# Reshaping a nanobody interface with flavodoxin

The nanobody in this example covers a patch of flavodoxin formed mostly by loops, where serines and glycines surround a tryptophan and a methionine. The target, from Eubacteriales, belongs to a family of small electron-transfer proteins.

Target sequence: MANILIVYFSKSGNTKKLAEMIQAQVGGTMLELNEGKAPAVDLSSYDTIFVGTPNWSATMTAPVKDFLSTNNLSGKTVVPFCTHGMGGLHNVAADITSLCPNSTVTKSFAIKGVEVDSAPPKVKEWLADIKLI

Starting nanobody sequence: QVKLEESGGGLVQAGGSLRLSCAASGRTSSIYEMGWFRQTPGKERELVAAIAIRRPATHYADSVKGRFTISRDNAKSTVYLQMNSLKPEDTAVYYCAAQVPGDGELYWGPGTQVTVSS

Computed backbone of the complex, before any changes:
Amino acid sequence: MANILIVYFSKSGNTKKLAEMIQAQVGGTMLELNEGKAPAVDLSSYDTIFVGTPNWSATMTAPVKDFLSTNNLSGKTVVPFCTHGMGGLHNVAADITSLCPNSTVTKSFAIKGVEVDSAPPKVKEWLADIKLI
Amino acid sequence: QVKLEESGGGLVQAGGSLRLSCAASGRTSSIYEMGWFRQTPGKERELVAAIAIRRPATHYADSVKGRFTISRDNAKSTVYLQMNSLKPEDTAVYYCAAQVPGDGELYWGPGTQVTVSS
Repeated sequence: MANILIVYFSKSGNTKKLAEMIQAQVGGTMLELNEGKAPAVDLSSYDTIFVGTPNWSATMTAPVKDFLSTNNLSGKTVVPFCTHGMGGLHNVAADITSLCPNSTVTKSFAIKGVEVDSAPPKVKEWLADIKLI
Repeated sequence: QVKLEESGGGLVQAGGSLRLSCAASGRTSSIYEMGWFRQTPGKERELVAAIAIRRPATHYADSVKGRFTISRDNAKSTVYLQMNSLKPEDTAVYYCAAQVPGDGELYWGPGTQVTVSS
């Protein structure tokens, strides 16, 4: 099994579904963030960190921002994914990148949250494109 | 609970302009993005423009870039779509949409017809 952590925040479940579809392809440990204080996590056993968020006001959610600010992702591969209502990715990938200095940030995946049930073929294609499957 | 009401639709000749308004009421403090979609009979709704409420971020469909401008008045919980250089293919029902905390779910207005004659 690859050394993968899938960390995400989900308010209504669509981002969680997307995280589960990713886990079905790549395996790994799931960590769901809550609206409270983000945990400090021992990242030493992970080399790839998926970071999932709904897009709220053109950027990531506060729980995801708090996780990235609390934990040091230097030397890791960071793989952003997001759900949105209308505007797509906006600044989500750039804002995640700015919080992950000295990491490798891959091409992001974004989908309308209400379309997530149709995502599996697109998720598989994206993961192949970024060489994780 | 968010309610959306569009206004400003109508009939206009090609090359003309219209300004759509969408007023939000109810729990509007929770809205963090608003936008406009349009739909022609037999087709899915397509995004036209979106605007973040708390950041200077906008997004436009390629088919309207340079012709349409989305703007907001946060004090009135209202967004606007200025539509210039209108073409017959812009004819559609235009729907206002608002996003609240969630994973992509939207509130919708009832829609307003825009008809562009040649």

All structures, and the effect of each substitution, are inferred from computation rather than measured. Numbering is sequential along each chain and follows no antibody scheme.

In the starting model, CDR1 and CDR2 meet target Ser57, while framework residues rest against target Met86. CDR3 lies over target Trp56 and extends its Asp103 into the target segment from Ser10 to Thr15. Each variant is compared with the reference, the best design so far.

## The three CDRs and the surface around target Ser57 and Met86

G104L replaces a CDR3 glycine that grazes target His84, Gly85, Gly113 and Val114. The substitution greatly hurts predicted binding. No reliable pose emerges, so the new contacts are unknown, but a leucine may simply not fit here.

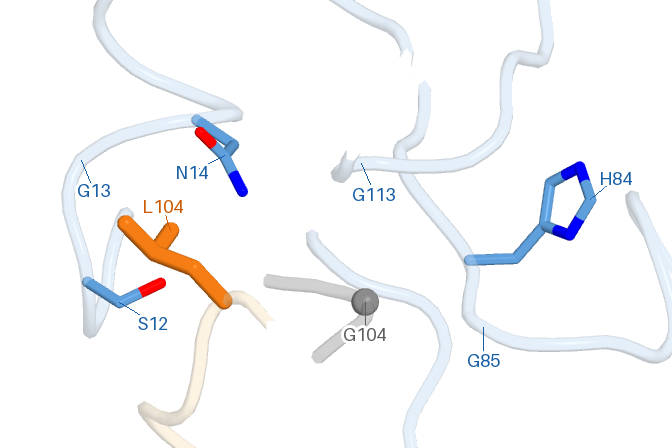
G104L laid onto the reference pose near target Asn14, His84 and Gly113, with the old side chain gray, the new one orange and target residues blue. Only one of the repeated predictions is pictured each time, with dashes for its possible hydrogen bonds; the text counts only contacts that most of the models share.

R54L changes a CDR2 arginine whose backbone hydrogen-bonds to target Ser57. Predicted affinity stays about the same, and the reference keeps arginine. Leucine preserves that bond and leans against the serine, suggesting that the arginine's charge contributes little.

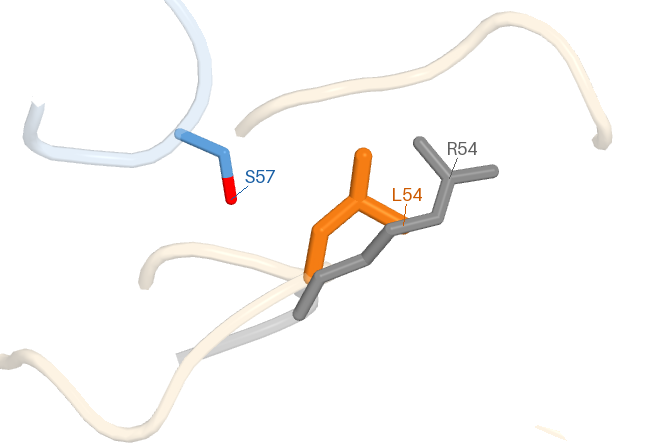
R54L beside target Ser57.

Y32L exchanges a CDR1 tyrosine that lies against target Trp56 and Ser57. One would expect this variant to bind much more tightly, and it becomes the reference. Leucine keeps both contacts, and the backbones of binder Leu32 and Ile53 now hydrogen-bond to target Ser57, although binder Gln99 loses its bond to target Gly85. The smaller side chain probably lets the main chain settle against the target loop.

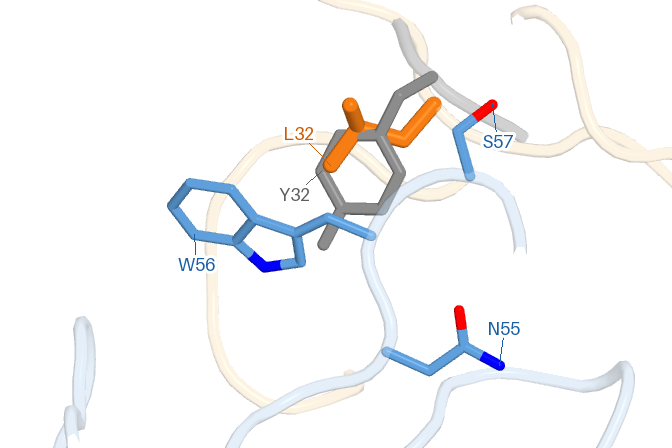
Y32L with target Asn55, Trp56 and Ser57.

G35F puts an aromatic ring on a CDR1 glycine that only brushes target Met86. With this substitution, predicted binding falls sharply. The complex cannot be modelled with confidence; the ring plausibly crowds the space that the methionine occupies.

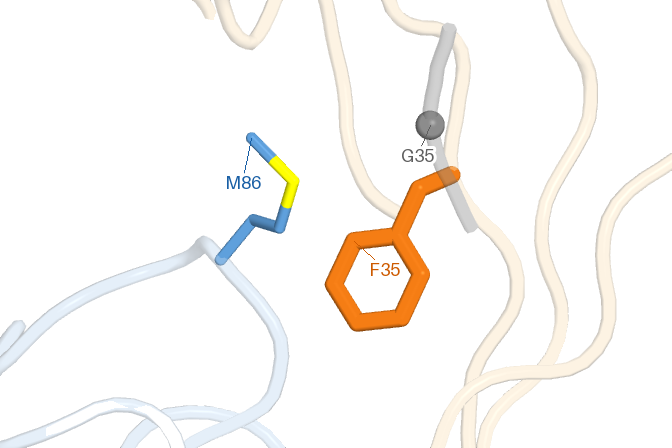
G35F near target Met86.

E33D shortens a CDR1 glutamate that touches target Met86 and hydrogen-bonds to target His90. The change helps modelled binding and joins Y32L in the reference. Aspartate keeps the methionine contact but bonds to the backbone of target Ser57 in place of the histidine. That bond seems to outweigh the loss of the serine's packing with binder Leu32 and its bond with binder Ile53.

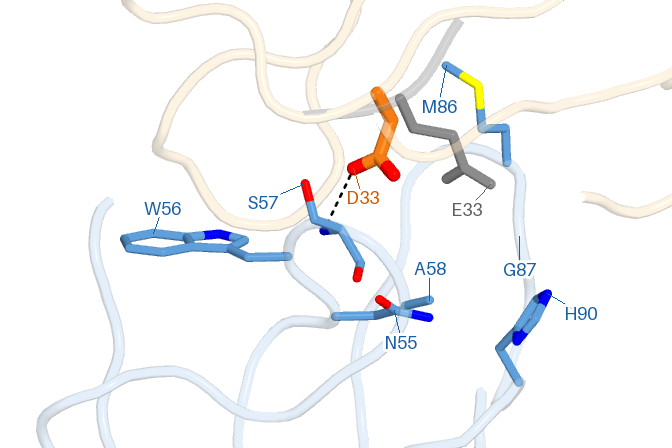
E33D among target Ser57, Met86 and His90.

## The flanks of the target's Trp56 loop

G102L enlarges a CDR3 glycine whose backbone hydrogen-bonds to target Trp56. Predicted affinity goes down. The bond survives and leucine adds contact with target Ser12, so the contacts do not explain the loss.

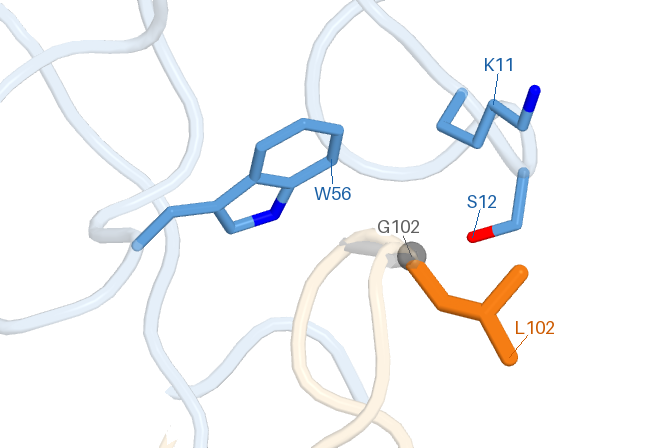
G102L with target Lys11, Ser12 and Trp56.

D33Y replaces the CDR1 aspartate that bridges target Met86 and the backbone of target Ser57. The variant is expected to bind more weakly than the reference. Tyrosine packs broadly and hydrogen-bonds to target Asn55, His90 and the Ala58 backbone. These additions apparently fail to repay the loss of the carboxylate and its bond.

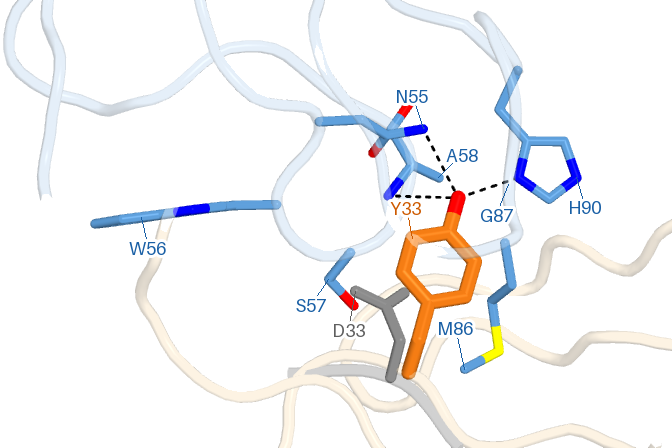
D33Y among target Asn55, Ser57, Ala58, Met86 and His90.

G102D places a charge at the CDR3 glycine bonded to target Trp56. Computed binding drops steeply. The backbone bond remains, but binder Glu105 loses its hydrogen bonds to target Ser12 and Asn14. Another acid near binder Asp103 and Glu105 may disturb the loop through repulsion.

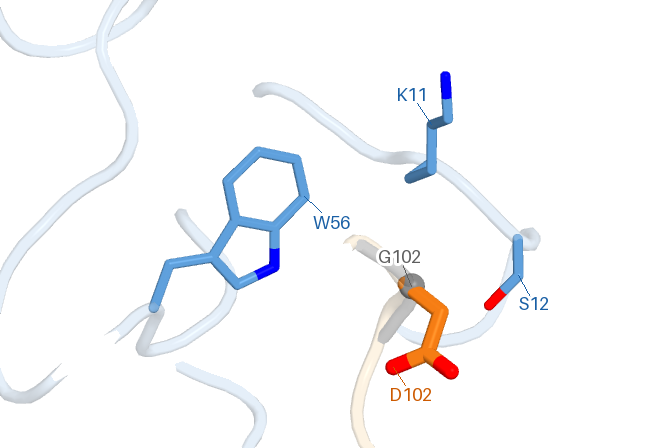
G102D with target Lys11, Ser12 and Trp56.

A52N gives a larger, polar side chain to a CDR2 alanine that sits against target Ser57. This hurts predicted binding. Asparagine still touches the serine but adds no hydrogen bond to the target, and binder Arg55 loses its packing against target Thr59, perhaps displaced by the extra bulk.

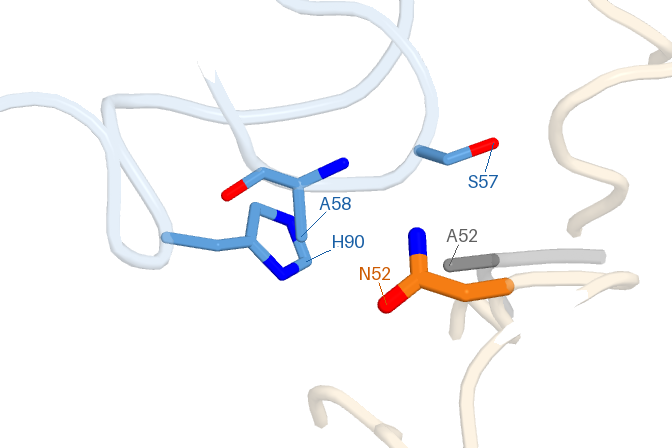
A52N near target Ser57, Ala58 and His90.

G102S adds a small, neutral side chain where the CDR3 backbone meets target Trp56. Predicted affinity is essentially unchanged, and glycine stays in the reference. The backbone bond persists, as do the bonds from binder Glu105. The position therefore seems sensitive to size and charge without strictly requiring glycine.

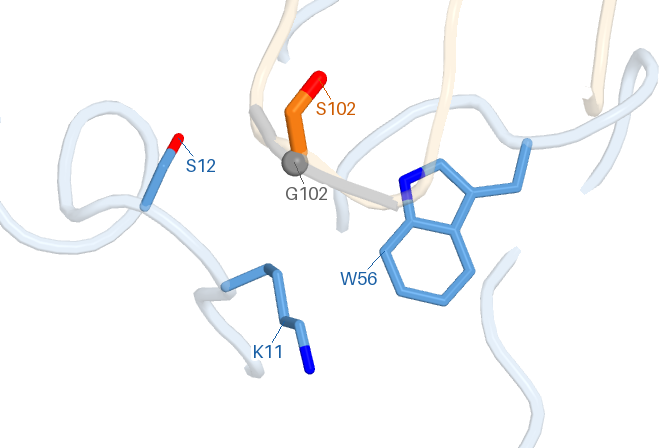
G102S with target Lys11, Ser12 and Trp56.

I53F alters a CDR2 isoleucine that now scarcely reaches target Ser57. One would expect about equally tight binding, and the reference stands. Phenylalanine makes the same marginal contact, so its ring probably lies outside the interface.

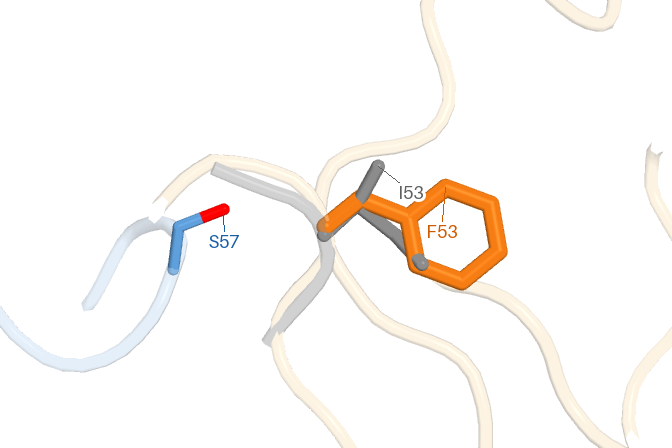
I53F beside target Ser57.

D33T swaps the aspartate contacting target Ser57 and Met86 for a neutral, branched residue. Modelled binding declines. Threonine retains the methionine contact but lacks the bond to the serine backbone, and binder Ala50 no longer touches the methionine. Both losses may contribute.

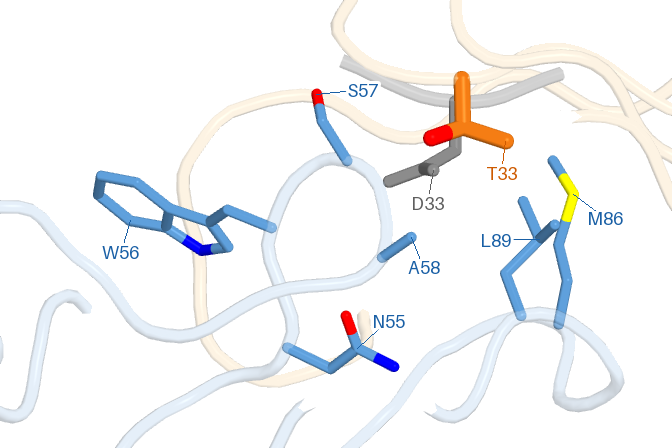
D33T among target Ser57, Met86 and Leu89.

A52L puts a bulky hydrophobic group on the CDR2 alanine facing target Ser57. The substitution severely hurts predicted binding. Leucine touches the serine, but binder Leu32 and Asp33 both lose their hydrogen bonds to it, and binder Arg55 again loses packing against target Thr59. Together with A52N, this suggests that larger residues wedge the surfaces apart.

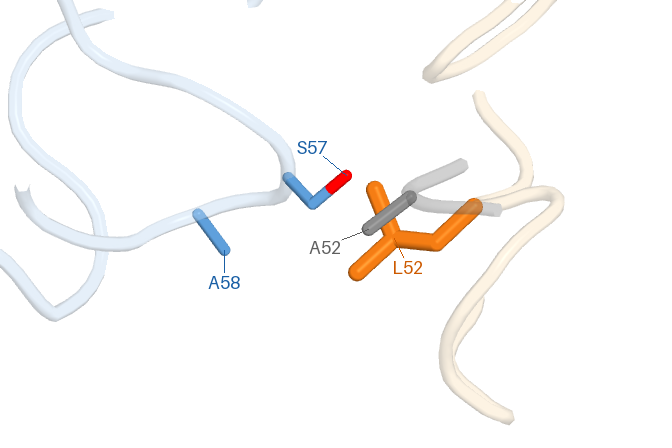
A52L near target Ser57 and Ala58.

## CDR3 at target His84, and CDR1 and CDR2 at target Ser57

G104L, now made alongside Y32L and E33D, again replaces the glycine skimming target His84, Gly85, Gly113 and Val114. Predicted affinity falls far below that of the reference. Leucine contacts target Ser12, while binder Asp103 loses packing against target Ser10 and Lys11, and binder Leu47 loses target Met86. Accommodating the side chain appears to unseat other parts of the interface.

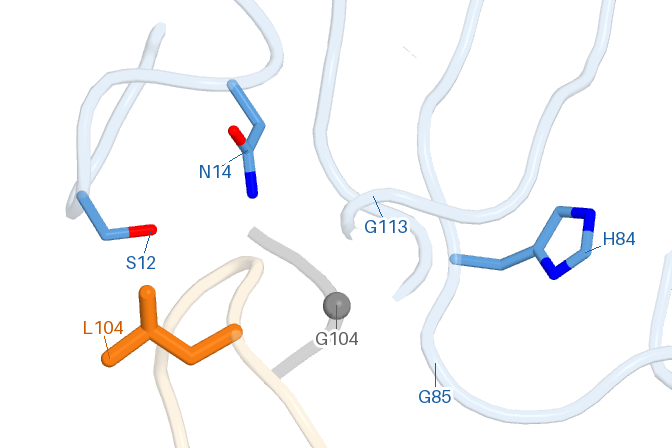
G104L among target Ser12, Asn14, His84, Gly85 and Gly113.

I53V trims the CDR2 isoleucine at the fringe of target Ser57. The variant is expected to bind about as tightly as the reference and is not carried forward. Valine likewise makes little contact, consistent with a minor role for this side chain.

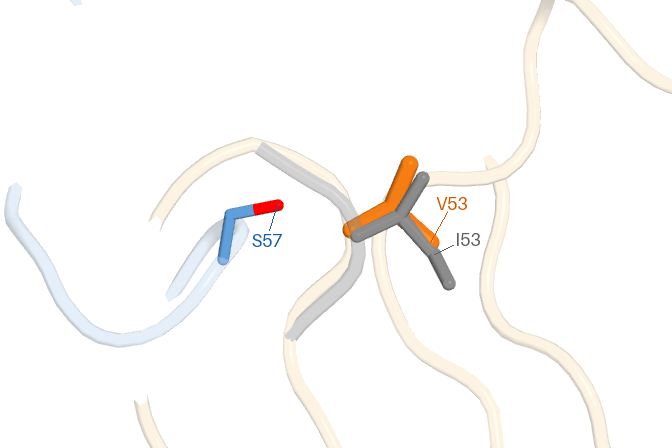
I53V beside target Ser57.

D33N converts the carboxylate bonded to the backbone of target Ser57 into an amide. Computed binding decreases greatly. Asparagine rests against target Met86 and Leu89 but loses the hydrogen bond. Since the two side chains are similar in shape, the charged acceptor probably matters, although the contacts do not show why asparagine costs more than threonine or tyrosine.

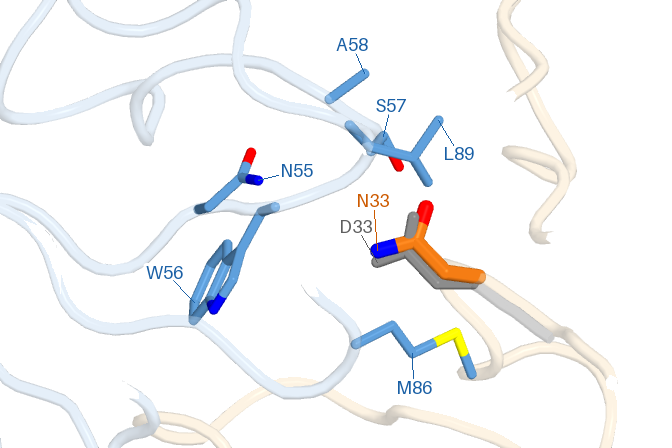
D33N among target Ser57, Met86 and Leu89.

G104E introduces a long acidic side chain at the CDR3 glycine lying just off target His84 and Gly113. This strongly impairs predicted binding. Glutamate hydrogen-bonds to target Asn14 and Thr83, but binder Gly102 loses its backbone bond to target Trp56, and binder Asp103 loses its backbone bond to target Ser12 and its packing against target Ser10. As with leucine, making room seems to distort CDR3.

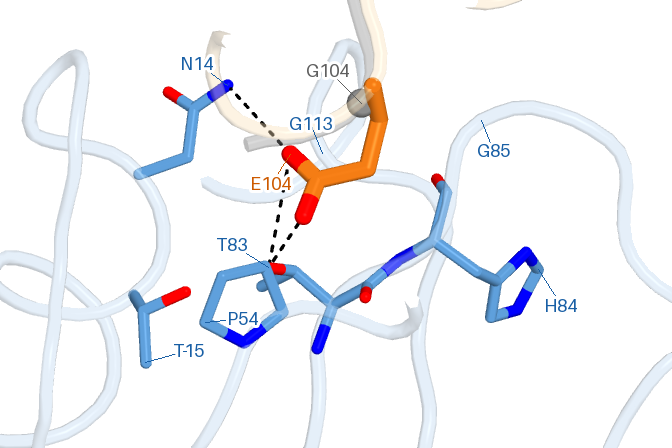
G104E among target Asn14, Thr83, His84 and Gly113.

## The whole interface

The best design carries Y32L and E33D. Its interface is modelled with confidence, and it is predicted to bind much more tightly than the starting nanobody.

Final sequence: QVKLEESGGGLVQAGGSLRLSCAASGRTSSILDMGWFRQTPGKERELVAAIAIRRPATHYADSVKGRFTISRDNAKSTVYLQMNSLKPEDTAVYYCAAQVPGDGELYWGPGTQVTVSS

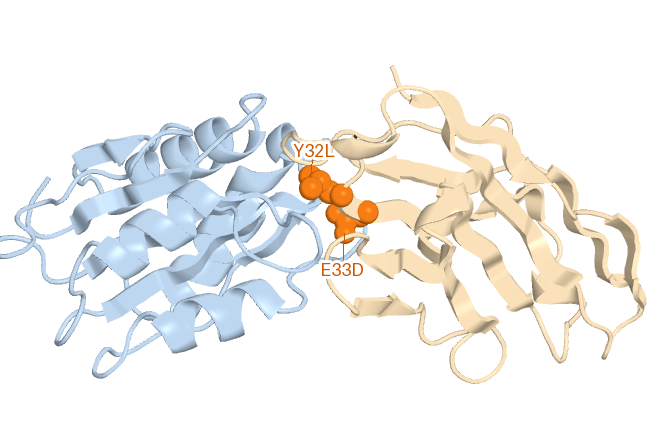
The final complex, with the target pale blue, the nanobody pale orange and the Y32L and E33D side chains as orange spheres.

The predictions favor a close fit around target Trp56 and Ser57. On the binder, this means leucine in preference to tyrosine at position 32, a short carboxylate at 33 to bond with the target backbone, and a small alanine at 52. Binder positions 53 and 54 tolerate the hydrophobic replacements tried.

Other modelled contacts are never substituted, so their importance is inferred from structure alone. Binder Asp103 and Glu105 supply acidic hydrogen-bond partners for the target segment from Ser10 to Thr15. The hydrophobic binder residues Phe37, Leu47, Ala50 and Leu106 surround target Met86, and binder Arg55 forms a salt bridge with target Asp95.

The predictions also favor glycine at binder positions 35 and 104, and glycine or serine at 102. They argue against bulk at these positions or at 52, extra acids at 102 or 104, and neutral replacements at 33, even when the new side chain makes more contacts.